The target was a CzcE family metal-binding protein from an Oxalobacteraceae bacterium, or possibly one domain of it. Its site comprised strands bearing an exposed tryptophan, neighboring loops with aromatic residues, and a small alanine-containing helix.

Target sequence: MAVDKETQALLSSRVKEPFGTTAPEAAAQRTITITPTTKYVNVERWEVVRFLVDGKSFTWNFYTLGTPIFEMAAIAPKDINVGKVVVYVQKPYFDPTLDS

The starting design was a helical minibinder of 94 residues: MEKELKKYEKLWKEIDKDDVDSAIAVFNQMIMFPVRYYRKHPQDKKLAKKLFKKLEKLMKKGEKYFDKGDKKKIEKLFKEFEKEIKKFIKKVNQ

Here is the predicted structure of the unmutated complex.
């Protein structure tokens, strides 16, 4: 049997997750501020997004399996409290009117 | 547009190549380039969609390189991404 999941994560900085991977801040394409009133965020597959939360930040690459819906706590560092914010990952759209 | 390519080249030089996730983040910026371009230049929809599909196909090919941490093939993949974007830029400037 190949190396188990926990051991693989400890031996490699690259772990393929259904929700994406960590990313350097310099690669962020945009920044989203998370506040106590934030309920959800919409992101596109392939986006690298920086999240600002109460003076702290983390950057995530939505190199995801498909277009999942999940709680941000699944990807946030343990020292960053994102509450119960829900992440919606969508396919990139080519219609310029979708978000205006 | 040449500015965007220089940005990707700068990011590529600055990242730790031993950190595969950092490399993937650069590729993700490049994959989204035709999407962002189309949103500003809708007249080039067909060319932008074509580039996007090519880059997704290249990314899929590269998945095994990322899983193995094959730095030589990852570097080659970056050059392939650059080549496709350069071709696109020439076509939209015609």
């Amino acid at each position: 049997m190949a190396v188990d999941k926990e051991t693989q994560a400890l031996l490699s900085s690259r772990v393929k997750e259904p929700f994406g991977t960590t990313a350097p801040e310099a690669a962020a394409q945009r920044t989203i501020t998370i506040t106590p009133t934030t309920k959800y965020v919409n992101v596109e597959r392939w986006e690298v997004v920086r999240f600002l939360v109460d003076g702290k930040s983390f950057t995530w690459n939505f190199y995801t399996l498909g277009t999942p819906i999940f709680e941000m706590a699944a990807i946030a560092p343990k020292d960053i409290n994102v509450g119960k914010v829900v992440v919606y990952v969508q396919k990139p759209y080519f219609d310029p009117t979708l978000d205006s | 547009m040449e500015k965007e390519l220089k940005k990707y080249e700068k990011l590529w030089k600055e990242i730790d190549k031993d950190d595969v996730d950092s490399a993937i983040a650069v590729f993700n910026q490049m994959i989204m380039f035709p999407v962002r371009y189309y949103r500003k230049h809708p007249q080039d929809k067909k060319l932008a969609k074509k580039l996007f599909k090519k880059l997704e196909k290249l990314m899929k090919k590269g998945e095994k390189y990322f899983d193995k941490g094959d730095k030589k093939k990852i570097e080659k993949l970056f050059k392939e991404f650059e080549k496709e974007i350069k071709k696109f830029i020439k076509k939209v400037n015609q």

All structures and binding outcomes here were computer predictions, not measurements. Each trial altered the running best, initially the starting design. Substituted residues always belong to the binder, and the residues they touched to the target.

Trial 1 changed Ser22 to Val, Ala25 to Tyr and Met59 to Val. Ser22 had rested on Pro24, Met59 on Tyr63, and Ala25 just short of Ala23, Val48 and their neighbors. Predicted affinity worsened. The variant could not be placed reliably on the target, leaving its contacts unknown, but tyrosine may have crowded the space around position 25.

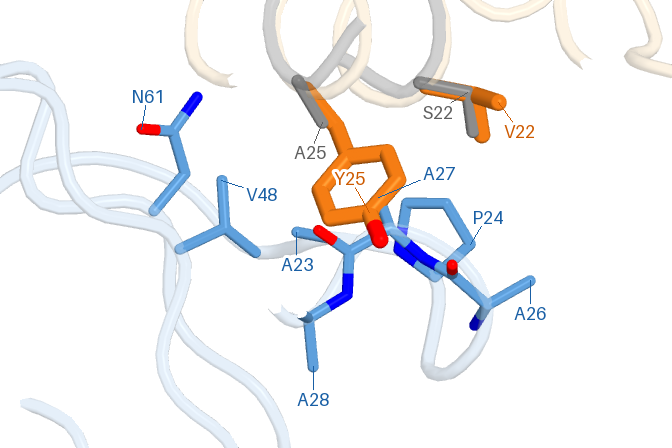
Ala25 to Tyr and Ser22 to Val, overlaid on the earlier pose near target Ala23, Pro24 and Val48, with old side chains gray, new ones orange and target residues blue. Dashes in these pictures mark polar contacts in a single prediction; the text follows the consensus of the predictions, so the two can differ.

Trial 2 changed Ile24 to Ala, Pro34 to Ser and Arg39 to Ala. Ile24 had packed against Tyr63, Pro34 had grazed Phe94, and Arg39 had formed a salt bridge with Glu44 while leaning on Tyr93. With these in place, the binder was predicted to underperform the running best. Its position was uncertain; the alanines plausibly sacrificed both packing and charge pairing.

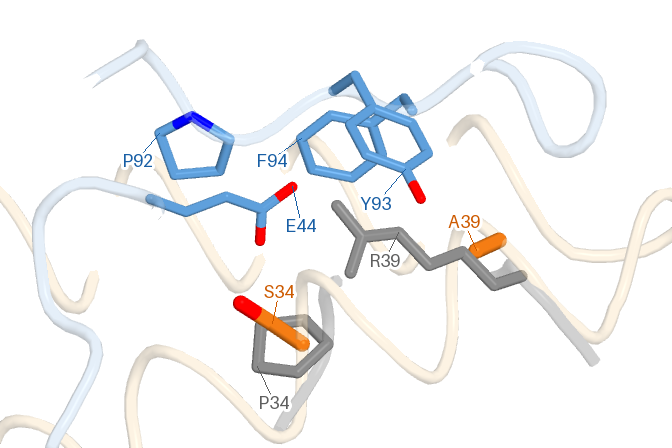
Arg39 to Ala and Pro34 to Ser, overlaid on the earlier pose near target Glu44, Tyr93 and Phe94.

Trial 3 changed Ser22, beside Pro24, to Met, and Glu63, which brushed the target's Tyr63, to Gln. The computed verdict on binding was unfavorable. No dependable complex emerged, and the modest original contacts offered no clear explanation.

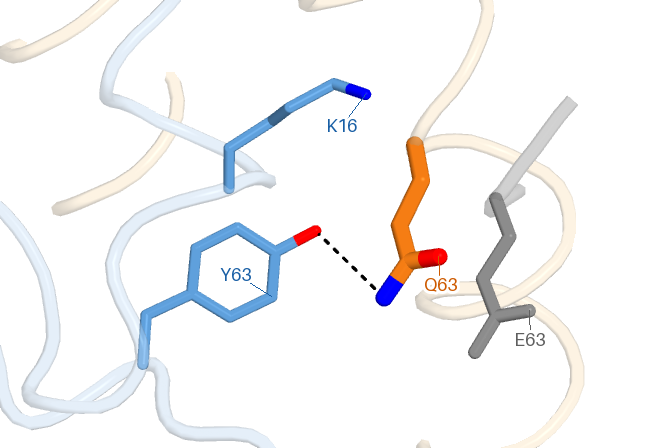
Glu63 to Gln, near target Lys16 and Tyr63.

Trial 4 changed Ile24 to Ser and Glu56 to Tyr, replacing partners of Tyr63 and Trp46, respectively. Against the running best, the computed outcome was negative for binding. The interface was unresolved, but small, polar serine probably covered an aromatic ring less well than isoleucine.

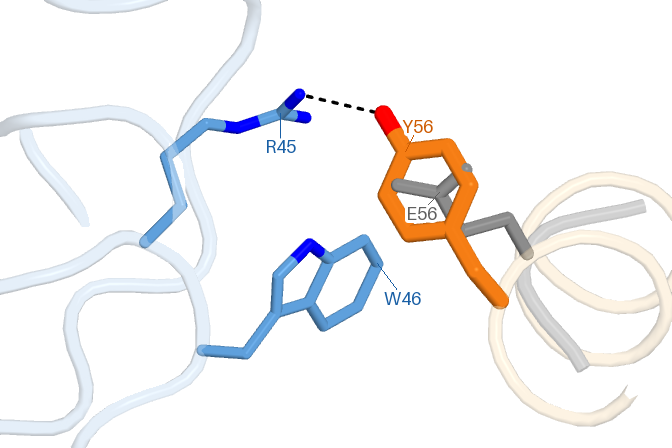
Glu56 to Tyr, near target Arg45 and Trp46.

Trial 5 changed Asp19 to Tyr, Asp21 to His and Arg39 to His. Asp19 had no lasting contact, Asp21 lay against Thr21, and Arg39 paired with Glu44. Predicted binding deteriorated, with no trustworthy arrangement of the chains. Histidine, shorter than arginine and mostly uncharged, was unlikely to preserve the salt bridge.

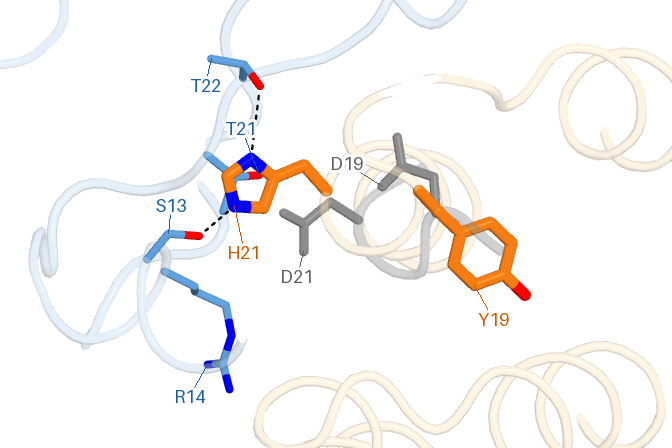
Asp21 to His and Asp19 to Tyr, near target Arg14, Thr21 and Thr22.

Trial 6 changed Gln29 to Asn, Met32 to Asp and Glu56 to Ser. Gln29 had hydrogen-bonded to the Ala27 backbone, Met32 had nestled among Glu44, Trp46 and Pro92, and Glu56 had flanked Trp46. The set appeared detrimental to modelled binding. The pose was doubtful, perhaps because aspartate brought negative charge into a largely nonpolar spot beside Glu44.

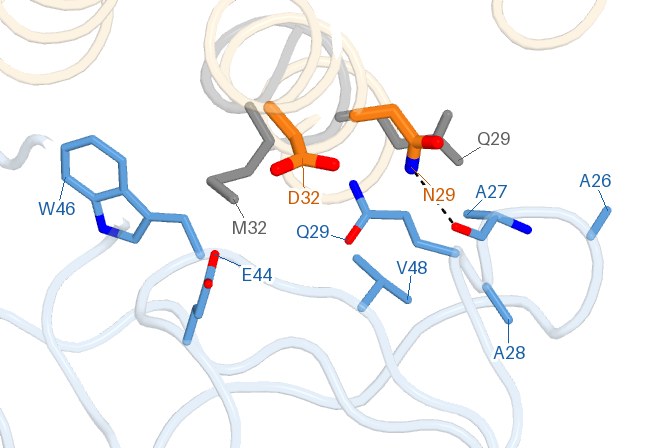
Met32 to Asp and Gln29 to Asn, near target Ala27, Glu44 and Trp46.

Trial 7 changed Ile31, which packed against Trp46, to Lys, and Asp67, at the fringe of Arg14, to Trp. Expected affinity fell. No firm placement was found, though burying lysine's charge where isoleucine had sat could have been costly.

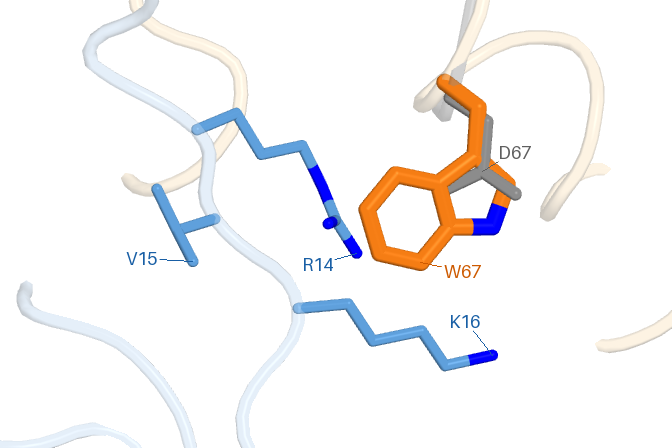
Asp67 to Trp, overlaid on the earlier pose near target Arg14 and Lys16.

Trial 8 changed Ile31 to Leu, Arg36 to Thr and Phe52 to Ile. Ile31 had touched Trp46, Arg36 had skimmed the target's Gln29, and Phe52 had lain against Trp46, Pro92 and Phe94. So altered, the binder trailed the running best in predicted binding. Its contacts were indeterminate, but an aliphatic side chain may have fitted that cluster of rings less well than a flat aromatic one.

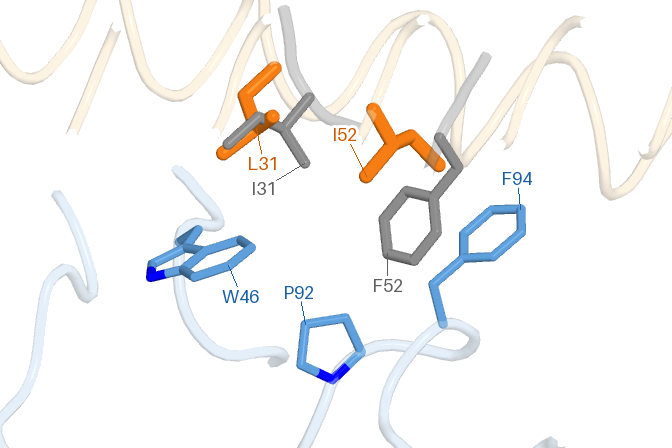
Phe52 to Ile and Ile31 to Leu, near target Trp46, Pro92 and Phe94.

Trial 9 changed Arg39, the partner of Glu44 and Tyr93, to Asn, and Glu56, beside Trp46, to Phe. The binding verdict was computed to be unfavorable. The geometry was unreliable; asparagine's lack of charge and reach was one possible cause.

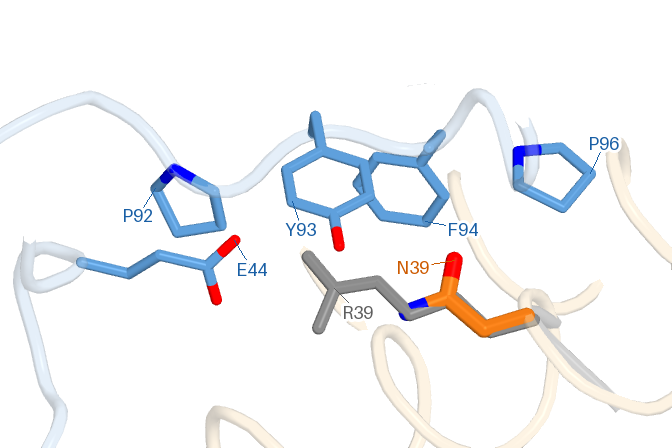
Arg39 to Asn, overlaid on the earlier pose near target Glu44 and Tyr93.

Trial 10 changed Ala25, close to Ala23 and Val48, to Gln, and the salt-bridging Arg39 to His. The computed comparison came out negative for binding, without a credible pose. Crowding at position 25 or loss of the pairing with Glu44 could have been responsible.

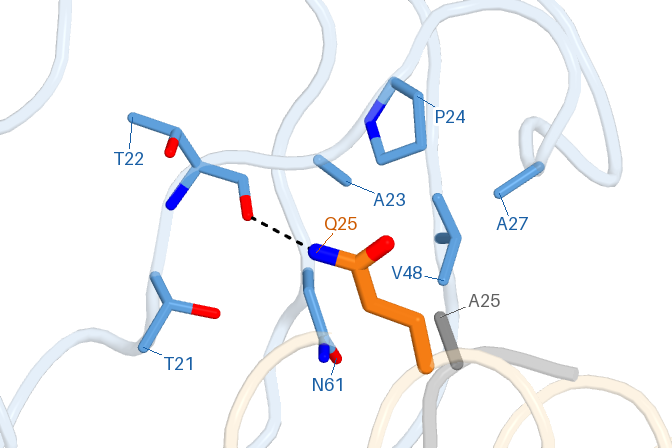
Ala25 to Gln, near target Ala23, Val48 and Asn61.

Trial 11 changed Asp21 to Ala, Gln29 to Pro and Glu75 to Lys. Asp21 had touched Thr21, Gln29 had bonded to the Ala27 backbone, and Glu75 had no regular partner. Predicted binding held about steady, and the starting design remained the running best. Ala21 only grazed the target, Lys75 stayed clear, and Pro29 packed against the target's Gln29 and Val48. The binder's Tyr38 lost its hydrogen bond to the Phe94 backbone, while its Leu11 met Ala27 and its Ala25 met Ala23. New packing apparently offset the lost hydrogen bonds.

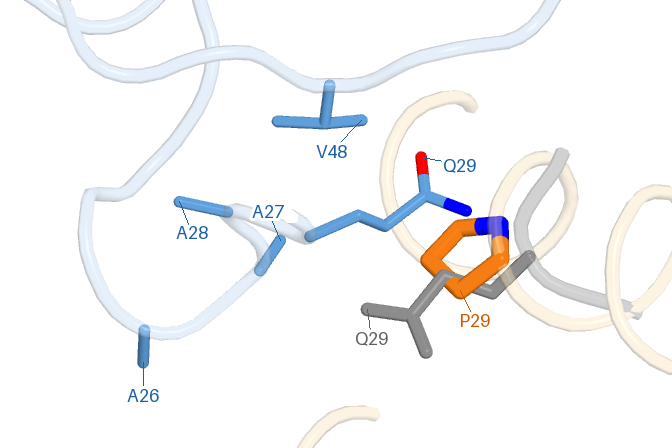
Gln29 to Pro, near target Ala27, Gln29 and Val48.

Trial 12 changed Arg39 to Phe and Phe52 to Leu, altering the partner of Glu44 and the ring beside Trp46, Pro92 and Phe94. The pair appeared to harm predicted binding. The complex was poorly defined, and either the missing charge or the missing ring might have mattered.

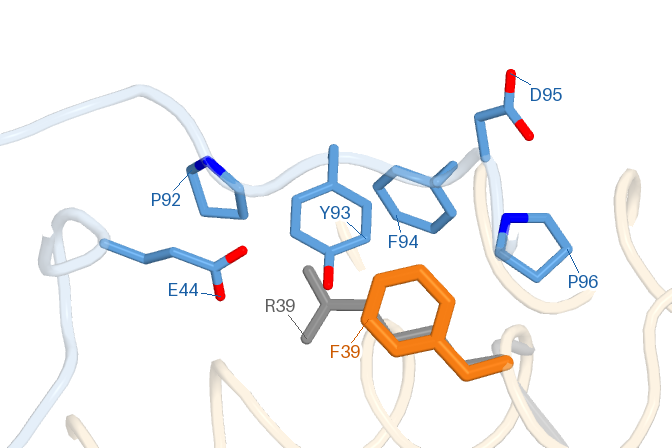
Arg39 to Phe, overlaid on the earlier pose near target Glu44, Tyr93 and Phe94.

Trial 13 changed Pro34, which skirted Phe94, to Val, and Phe52, which packed against it, to Leu. Modelled affinity declined, and the binder's location was unclear. Leucine may have underfilled its site, or removing proline may have reshaped the second helix.

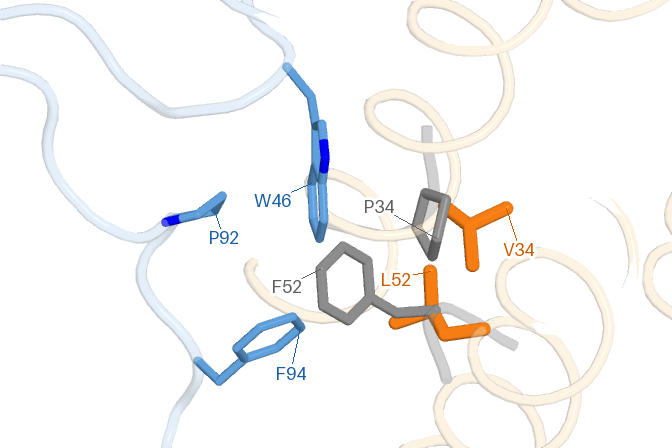
Phe52 to Leu and Pro34 to Val, near target Trp46, Pro92 and Phe94.

Trial 14 changed Asn28 to Ile and Pro34 to Phe. Asn28 had hydrogen-bonded to Asn61 and the Trp46 backbone, while Pro34 had lightly touched Phe94. With both in place, the binder was expected to underperform the running best. No convincing pose resulted; isoleucine's side chain cannot hydrogen-bond and may have left polar target groups unsatisfied.

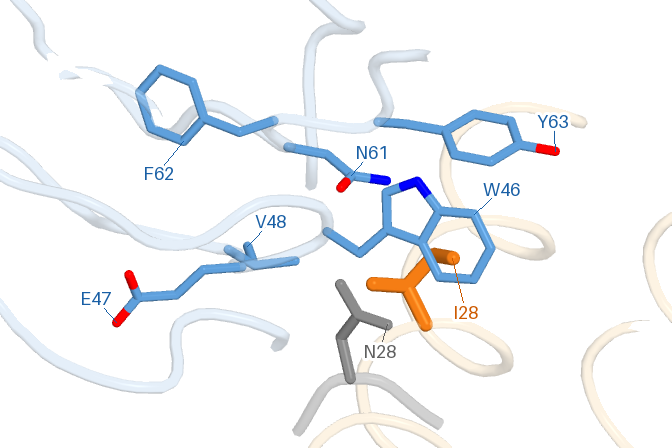
Asn28 to Ile, near target Trp46 and Asn61.

Trial 15 changed Ile31 to Lys and Phe52 to Leu, both neighbors of Trp46. The predicted verdict on binding was unfavorable. The placement was again uncertain, but adding a charge and removing a ring plausibly spoiled the packing around that tryptophan.

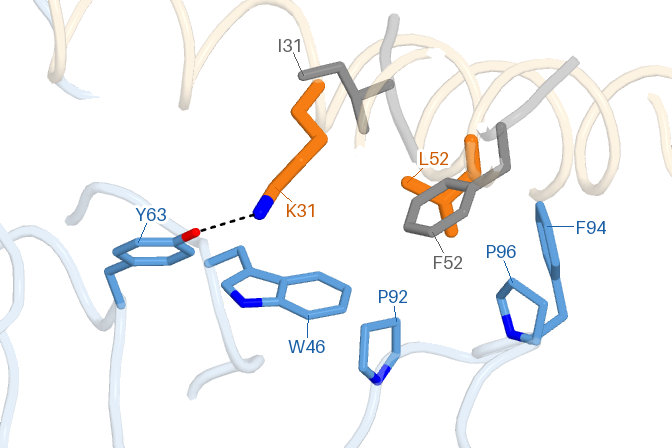
Phe52 to Leu and Ile31 to Lys, near target Trp46, Pro92 and Phe94.

Trial 16 changed Gln29 to Val, Tyr38 to Ile and Phe52 to Tyr. Gln29 had bonded to the Ala27 backbone, Tyr38 had bonded to the Phe94 backbone and touched Pro96, and Phe52 had lain against Trp46, Pro92 and Phe94. The computed outcome was strongly positive for binding, and all three substitutions were carried forward in a new running best. Tyr52 kept the ring's packing and added a hydrogen bond to Trp46. Val29 rested on the target's Ala27 and Gln29, and Ile38 on Phe94, both giving up their hydrogen bonds. The new hydroxyl and compact nonpolar packing may each have helped, but their effects could not be separated.

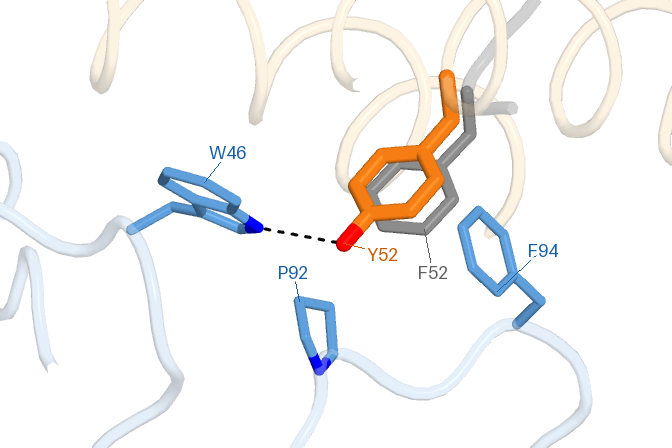
Phe52 to Tyr, near target Trp46, Pro92 and Phe94.

Trial 17 changed Lys13 to Asn and Asn28 to Ser. Lys13 had no persistent contact, while Asn28 now touched Trp46 and Asn61 and hydrogen-bonded to the latter. Predicted binding improved greatly, and this variant became the running best. Asn13 remained off the interface, and Ser28 retained the Trp46 contact and the bond to Asn61. The binder's Asp21 gained a hydrogen bond to Thr22, and its Val29 reached Val48. A smaller polar residue may have let the helix settle closer, although a contribution from Asn13 could not be excluded.

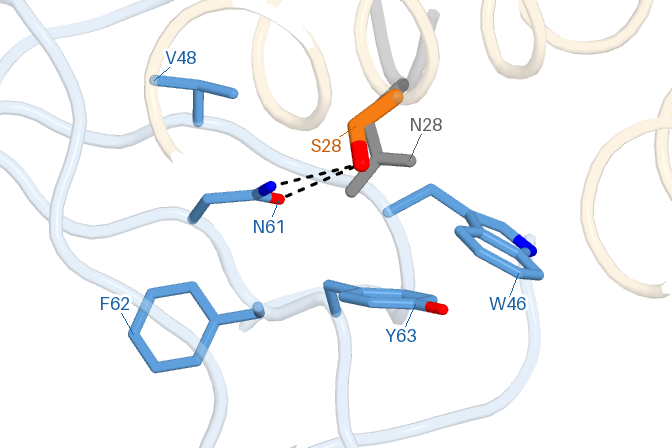
Asn28 to Ser, near target Trp46, Val48 and Asn61.

Trial 18 changed Val29 to Asn and Lys49 to Arg. Val29 had packed against the target's Ala27, Gln29 and Val48, and Lys49 against Phe94. The pair appeared largely inconsequential for predicted binding and was not kept. Arg49 still touched Phe94, and Asn29 bonded to the Ala27 backbone but left Val48. The binder's Ala25 lost its packing with Ala23, and its Glu63 a salt bridge with Lys16. The added hydrogen bond may have roughly balanced these losses.

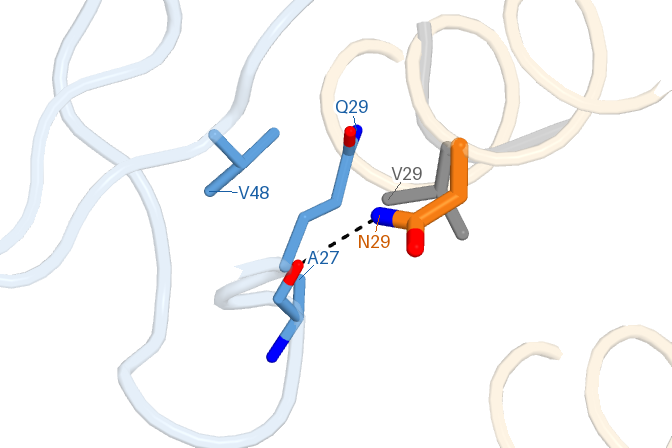
Val29 to Asn, near target Ala27, Gln29 and Val48.

The best design overall came from trial 17 and carried Lys13 to Asn, Asn28 to Ser, Gln29 to Val, Tyr38 to Ile and Phe52 to Tyr. Its interface was modelled with confidence, and it was predicted to bind far better than the starting design.

Final sequence: MEKELKKYEKLWNEIDKDDVDSAIAVFSVMIMFPVRYIRKHPQDKKLAKKLYKKLEKLMKKGEKYFDKGDKKKIEKLFKEFEKEIKKFIKKVNQ

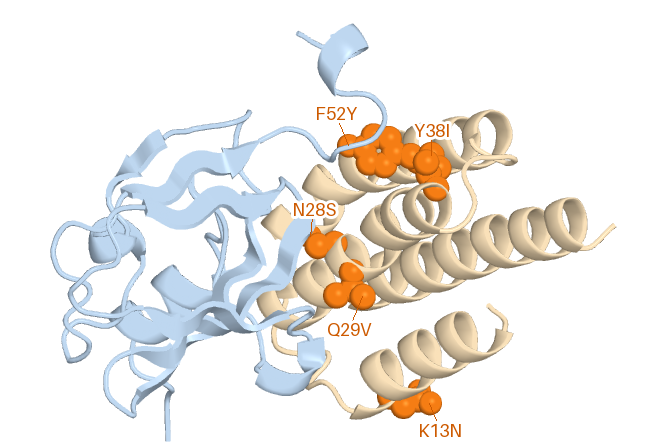
The final complex, with the target pale blue, the binder pale orange and the side chains that differ from the start as orange spheres.

The predictions favored a binder that covered the target's Trp46, Pro92 and Phe94 with nonpolar side chains, here Ile31, Met32, Val35 and Ile38, together with an aromatic ring at position 52, preferably tyrosine. The binder's Ile24, Met59 and Phe66 covered the target's Tyr63. A small polar residue at binder position 28 suited the target's Asn61, while position 29 accepted either nonpolar packing or a hydrogen bond. Around this core, the binder's Arg39, Asp21, Lys45 and Glu63 paired with the target's Glu44, Arg14, Asp95 and Lys16, respectively.

Because substitutions always came in groups, the cautions were inferences. On the binder, the predictions argued against losing Arg39 or the ring at 52, placing charge at 31 or 32, enlarging Ala25, shrinking Ile24, or making position 28 nonpolar. Every variant that replaced Ser22, Pro34 or Glu56 was also predicted to bind less well, for less evident reasons.